Designing a small helical binder for a thioredoxin domain protein

Much of this site lies on loops, where greasy methionine and phenylalanine side chains sit among positive charges, hydroxyls and backbone polar groups. The chemical problem is to cover the greasy parts without leaving their polar neighbors short of partners. The target is a thioredoxin domain-containing protein from Microbacteriaceae, and the binder is a helical miniprotein of 86 residues.

Target sequence: MTVGRFLGTRPERGVPMSDPALVPGAALADAKVTTSDGRIVALSELLGGNPAVIHFMRTATCSACMAHGKVLGKLAEQGRLGTARVVFLTAGGAADAAQVEKVLTPPVAVAAVGADHSAFGLKRSGQFQQSATIVVDSDMVVRQATLAAMPHKSFDRVATIAAIDGMAAA

Starting binder: DRERREFRRLVRRSRRFRRLLRRGFREYARAHGLPEPLRLFERSLRRAERGEGDDEVLATMGFDVMDEDPEFERMFRRVMREYAAQ

Backbone model:
């Protein structure tokens, strides 16, 4: 028994914080997602071997998340994200993905992840879902992550672009 | 910890605390364009009053937000000061 490890652990604050699934260097889970037309595919299939900026939406009706999507869509149109795909993931199913698609259009892709984002290590407290924006490379390894309990804090434009630029220079 | 337990107690037991907290959170949510979190917050306050466990839901969410956002923490601390002043 290693007592030091337990003594150094941050106290729990309700629903457990994920161990760092969404930190630089971690492999992003290749979970199944559902497109708006009802197809179930691996997330890797949706990314097609490209780097990506992935936003984990609080909900399919999250206005702050939609604002992030508008910014990311514009950045993609301007060539600011290199070859990276932009993907928005919502809790729910095909209907929720379709709801998001009413607001977020290409080049932003949308899919649904089921009950919540727990497959990716994001936490939930009741109906309060943690949201995030991450950059992954073409091997689905996390290069940058911004996680937040409130959705207006879950996207960092400067850090996102810096991570994209860092991958291009390598 | 003690602050989390006291917060939960006040959310369950004190109508005055719930009113102050709701006002503070509403101001915060409107300043940041968070209508859905506001609706969920208000529902959770009602459920906590009824003993449905939402005092824990609100504590978890609120302390996480305080760790992330100094503006939220300032709102929360103002609520606590206003409550204590009466």
């Amino acid at each position: 028994m290693t007592v030091g490890r337990f003594l150094g652990t941050r106290p729990e604050r309700g629903v457990p914080m994920s161990d760092p699934a969404l930190v630089p260097g971690a492999a992003l889970a290749d979970a199944k997602v559902t497109t708006s037309d009802g197809r179930i595919v691996a997330l890797s299939e949706l990314l097609g071997g490209n780097p990506a900026v992935i936003h984990f939406m609080r909900t399919a009706t999250c206005s702050a998340c939609m604002a992030h999507g508008k910014v990311l869509g514009k950045l993609a149109e301007q060539g600011r994200l290199g070859t990276a795909r932009v993907v928005f993931l919502t809790a729910g199913g095909a209907a929720d993905a379709a709801q998001v698609e009413k607001v977020l259009t290409p080049p932003v892709a949308v899919a649904a992840v089921g009950a919540d984002h727990s497959a990716f290590g994001l936490k939930r407290s009741g109906q309060f879902q943690q949201s995030a924006t991450i950059v992954v490379d073409s091997d689905m390894v996390v290069r940058q992550a911004t996680l937040a309990a409130m959705p207006h804090k879950s996207f960092d434009r400067v850090a996102t672009i810096a991570a994209i630029d860092g991958m291009a220079a390598a | 910890d003690r602050e989390r337990r006291e917060f939960r107690r006040l959310v369950r037991r004190s109508r005055r605390f719930r009113r102050l907290l709701r006002r503070g959170f509403r101001e915060y949510a409107r300043a940041h364009g968070l209508p859905e979190p506001l609706r969920l917050f208000e529902r959770s306050l009602r459920r906590a009053e009824r003993g449905e466990g939402d005092d824990e839901v609100l504590a978890t969410m609120g302390f996480d937000v305080m760790d992330e956002d100094p503006e939220f923490e300032r709102m929360f601390r103002r609520v606590m000061r206003e409550y204590a002043a009466q």

Nothing here is measured: every structure and every effect on binding comes from a prediction model. Each mutant is compared with the parent sequence, meaning the best design up to that point. All mutations are in the binder.

1. Does M to L at position 61 leave the binder binding better or worse than the parent sequence? Prediction: neither, binding looks about equal. From helix 4, leucine rests against the target's F128 and M150 just as methionine does, although the binder's L58 loses touch with F128. Either greasy side chain seems able to fill this space. The parent keeps M61.

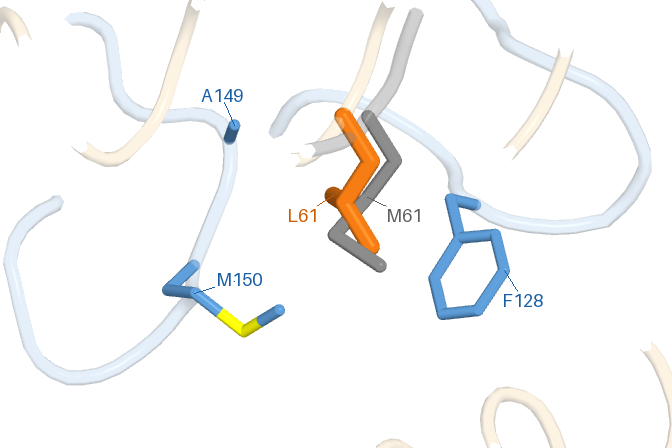
M to L at position 61 beside the target's F128, A149 and M150, with the old side chain gray, the new one orange and target residues blue. Throughout, dashed lines are the polar contacts of just the one model drawn; the text follows the consensus of the predictions, so the two can differ.

2. Is V to P at position 57 a gain-of-affinity mutation? Prediction: no, it reduces affinity. V57, in helix 4, lies against the target's S125, G126 and F128 and makes a backbone hydrogen bond to S125. Proline loses that bond and the F128 contact. The binder also shifts, bringing its E3 and F63 against the target's R5, and the cost may lie in this rearrangement. The mutation is dropped.

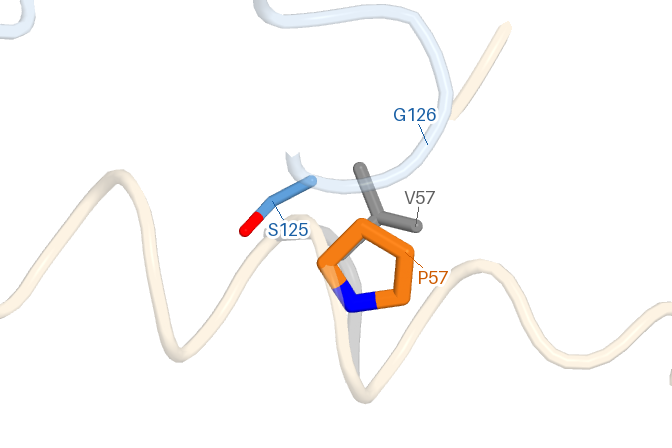
V to P at position 57 near the target's S125 and G126, with the old binder laid onto the new pose.

3. What do D to E at position 55 and V to A at position 65 together do to the strength of the complex? Prediction: they strengthen it. Both sit in helix 4, and neither acid at 55 holds a steady contact with the target. V65 presses on the target's M150, whereas alanine only grazes A149 and M150, and the binder's P37 also leaves M150. The contacts offer no clear reason for the gain, and neither mutation can be credited alone. Both enter the parent sequence.

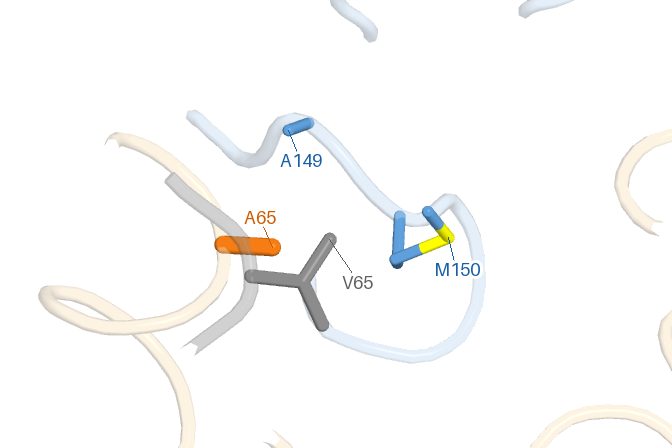
V to A at position 65 beside the target's A149 and M150.

4. Is binding better or worse with R to V at position 4? Prediction: about the same. Neither side chain on this part of helix 1 makes lasting contact with the target, which probably explains why losing a charge matters so little. R4 stays.

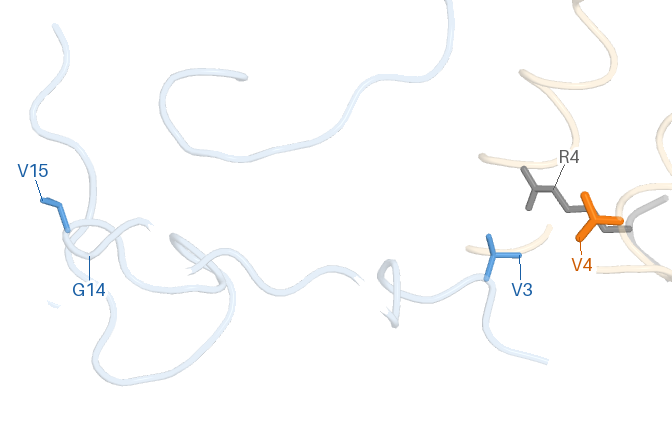
R to V at position 4, shown with the target's V3, G14 and V15.

5. Does Y to L at position 28 raise affinity? Prediction: no, affinity falls. Y28 reaches from helix 2 to lie against the target's M150 and H152, and it hydrogen bonds to the histidine. Leucine is shorter, has no hydroxyl and only brushes the pair. The binder's F72 takes up contact with M150 as M61 loses it, but this apparently cannot replace the tyrosine, which stays.

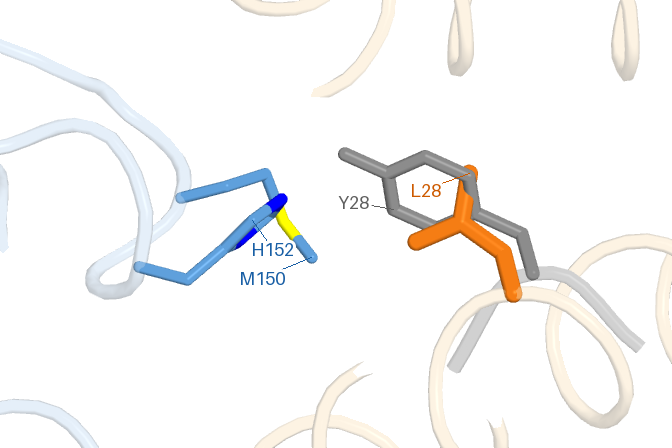
Y to L at position 28 beside the target's M150 and H152.

6. How does Y to W at position 28 affect the strength of the complex? Prediction: it weakens it greatly. Tryptophan still covers the target's M150 and H152 but makes no hydrogen bond to H152. The binder's D69 forms one instead, and its L58 comes away from the target's F128. Taken with the leucine mutant, this suggests that the position needs tyrosine's particular shape and hydroxyl more than sheer bulk. Y28 is kept.

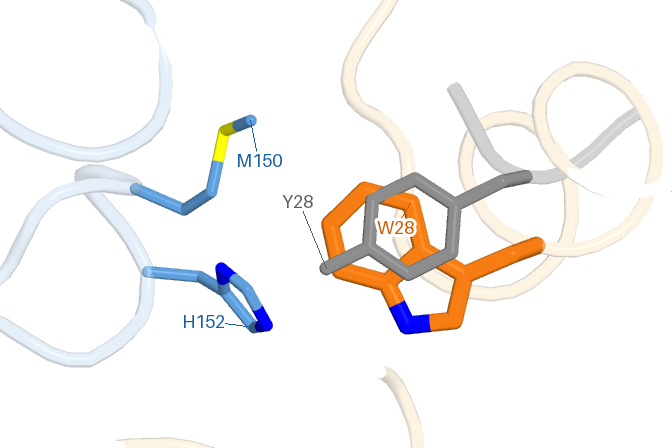
Y to W at position 28 beside the target's M150 and H152.

7. Does L to E at position 40 make for better or worse binding? Prediction: better. L40, in helix 3, rests on the target's Q127 and F128. Glutamate keeps both contacts and adds a salt bridge to the target's R58. The binder's E36 gives up its own bridge to R58 and hydrogen bonds to the side chain and backbone of the target's S63, while P37 settles against R58. The likely benefit is a division of labor, with one acid serving the arginine and the other the serine. E40 joins the parent sequence.

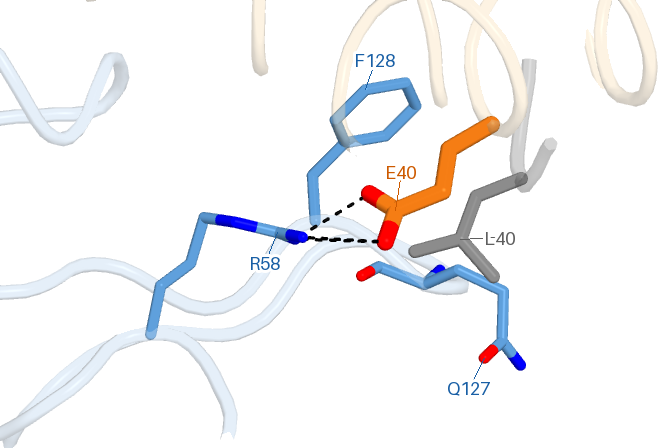
L to E at position 40 among the target's R58, Q127 and F128.

8. Is D to E at position 69 an affinity-raising mutation? Prediction: no, it reduces affinity sharply. D69 sits in the loop after helix 4, against the target's K153. Glutamate keeps the charge and adds just one methylene, yet the model can no longer place the binder reliably. Side-chain length may matter in this loop, but there are no dependable new contacts to show why. D69 stays.

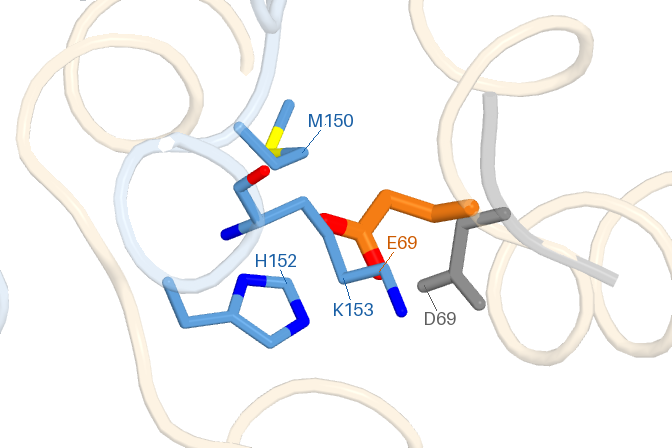
D to E at position 69 near the target's M150, H152 and K153, with the mutant laid onto the parent's pose.

9. What happens to the complex with F to V at position 25 plus A to T at position 65? Prediction: it becomes much weaker. F25, in helix 2, leans on the target's M150, a contact the smaller valine cannot hold. Threonine at 65 meets M150 more fully than alanine does, and P37 returns to it. However, the binder shifts: Y28 leaves M150, and V57 and T60 lose their respective hydrogen bond and contact with the target's S125. Losing the ring, crowding at 65, or both could be responsible. Neither mutation is kept.

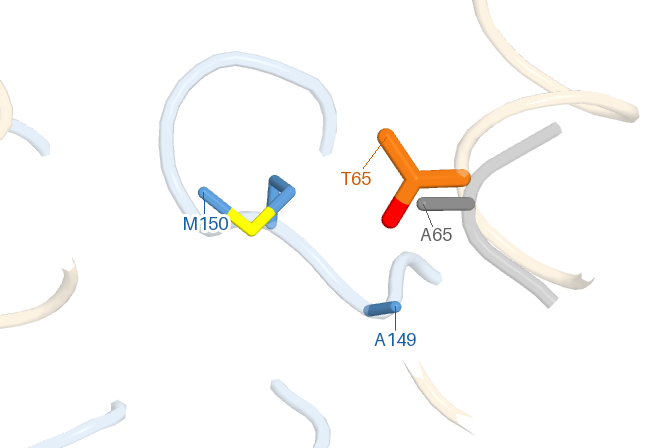
A to T at position 65 beside the target's A149 and M150.

10. Does the binder do better or worse with E to D at position 56? Prediction: neither, binding is about equal. Both acids only skim the target's S125 from helix 4, so shortening the side chain seems to leave little to gain or lose. The parent keeps E56.

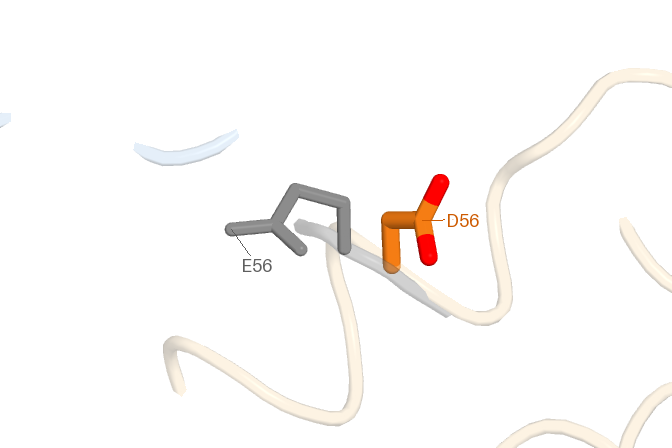
E to D at position 56, with no target residue close enough to be drawn.

11. In the present parent sequence, is V to P at position 57 a gain-of-affinity mutation? Prediction: yes, affinity improves. The backbone hydrogen bond to the target's S125 disappears again, but now proline keeps contact with S125, G126 and F128, and the binder stays in place. Its S44 gains contact with F128 and its E36 with the target's T61 and S63, while E40 leaves Q127. The parent has acquired E40, E55 and A65 since mutant 2, and this background apparently accommodates the rigid ring. P57 is carried forward.

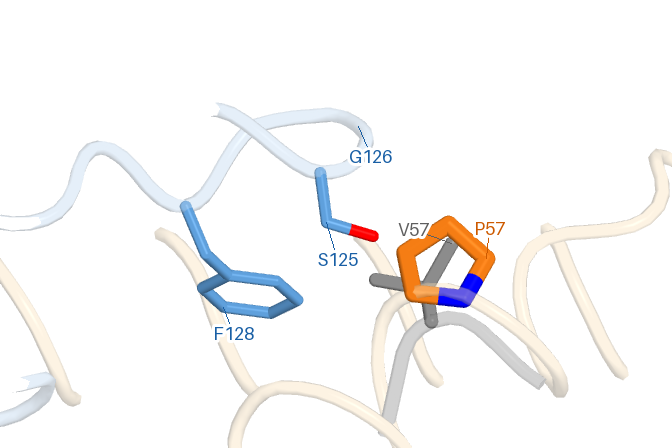
V to P at position 57 against the target's S125, G126 and F128.

12. What do E to N at position 36 and R to Y at position 43 do to the strength of the complex? Prediction: they weaken it greatly. Both are in helix 3. E36 lies along the target's T61, C62 and S63 and hydrogen bonds to S63, whereas the shorter, neutral asparagine bonds to T59 and T61. Tyrosine rests on the target's Q127, which R43 hardly reaches. The binder's E40 also regains Q127, and its G33 makes a backbone hydrogen bond to S63. Losing glutamate's hold is a plausible cause, but the tyrosine could also be at fault. Both are dropped.

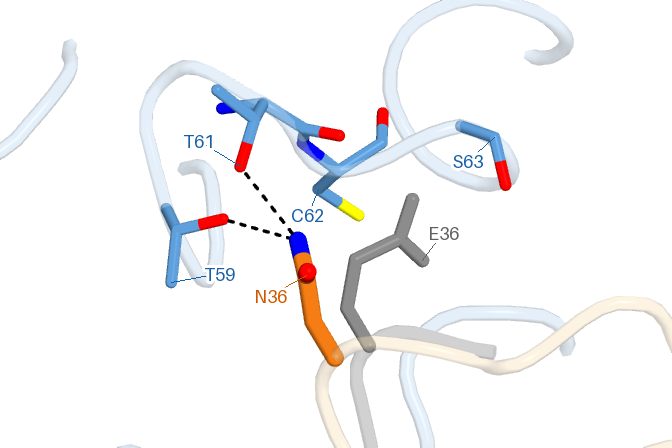
E to N at position 36 beside the target's T59, T61, C62 and S63.

13. Does P to D at position 57 leave binding better or worse? Prediction: about equal. Aspartate touches the same target residues, S125, G126 and F128, and adds a hydrogen bond to the backbone of G126. That bond may only repay the cost of drawing a charge away from water. P57 stays.

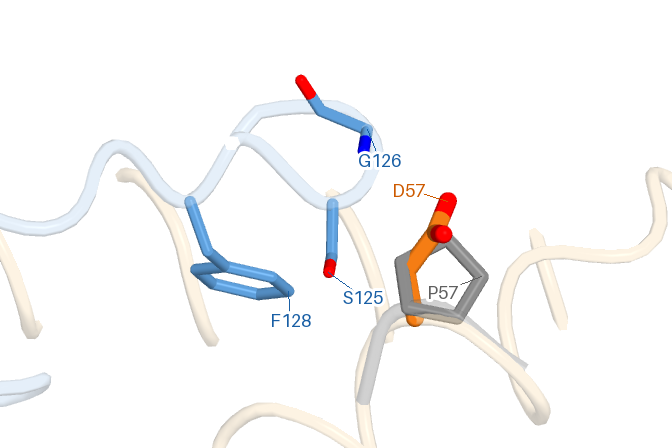
P to D at position 57 against the target's S125, G126 and F128.

14. Does D to V at position 69 improve affinity? Prediction: no, affinity drops steeply. Valine replaces the acid next to the target's K153 with a branched, greasy group, and no reliable bound arrangement emerges. Since glutamate also fares badly, charge alone cannot be the explanation. Aspartate's combination of short reach and polarity may suit this loop, and it is kept.

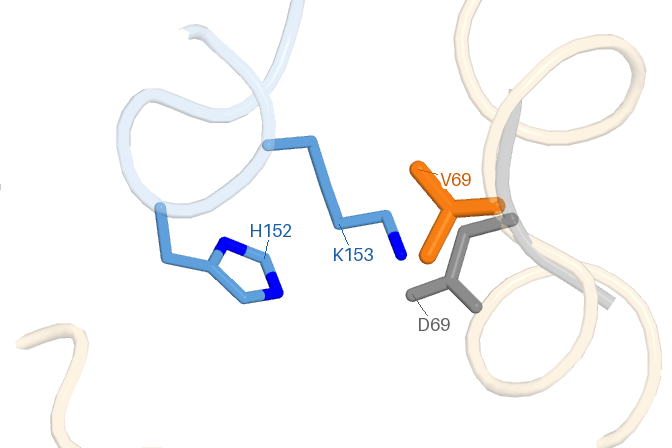
D to V at position 69 near the target's H152 and K153, with the mutant laid onto the parent's pose.

15. How does the complex respond to R to E at position 47 with E to R at position 68? Prediction: it is far weaker. R47, in helix 3, has no steady target contact. E68, in helix 4, lies against the target's A148 and A149 and hydrogen bonds to the backbone of A149. With both charges reversed, the binder's placement becomes uncertain. Arginine cannot accept a hydrogen bond as glutamate does, which makes position 68 the likelier culprit, though the two mutations are not tested separately. Neither is kept.

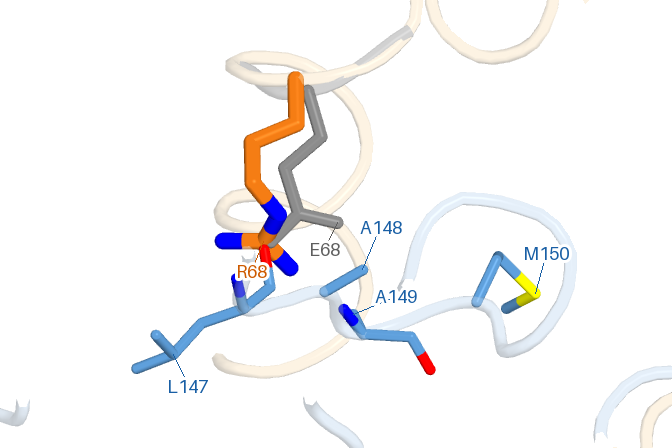
E to R at position 68 near the target's L147, A148, A149 and M150, with the mutant laid onto the parent's pose.

The best design overall is mutant 11, which carries L to E at position 40, D to E at position 55, V to P at position 57 and V to A at position 65. It is predicted to bind far better than the starting design, with a confidently modelled interface.

Final binder: DRERREFRRLVRRSRRFRRLLRRGFREYARAHGLPEPLREFERSLRRAERGEGDEEPLATMGFDAMDEDPEFERMFRRVMREYAAQ

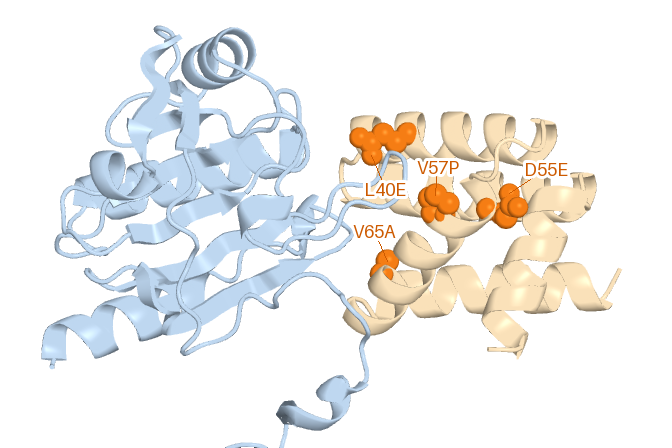
The final complex, with the target pale blue, the binder pale orange and side chains that differ from the start as orange spheres.

What does this target want? The predictions favor a greasy center, with the binder's F25, Y28 and M61 around the target's M150, and L58 and M61 on its F128. Leucine also serves at 61, but 28 favors tyrosine, which both covers and hydrogen bonds to the target's H152. The best design has a small alanine at 65, and in that background proline or aspartate at 57 suits the target's S125 to F128 loop.

Around this center, the predictions favor well-placed acids on the binder: E40 for the target's R58, E36 for S63, D64 for K123, E68 for the A149 backbone and D69 beside K153. They argue against leucine or tryptophan at 28, and against glutamate or valine at 69. Replacing F25, E36 or E68 also looks risky, although each is changed only alongside a second mutation.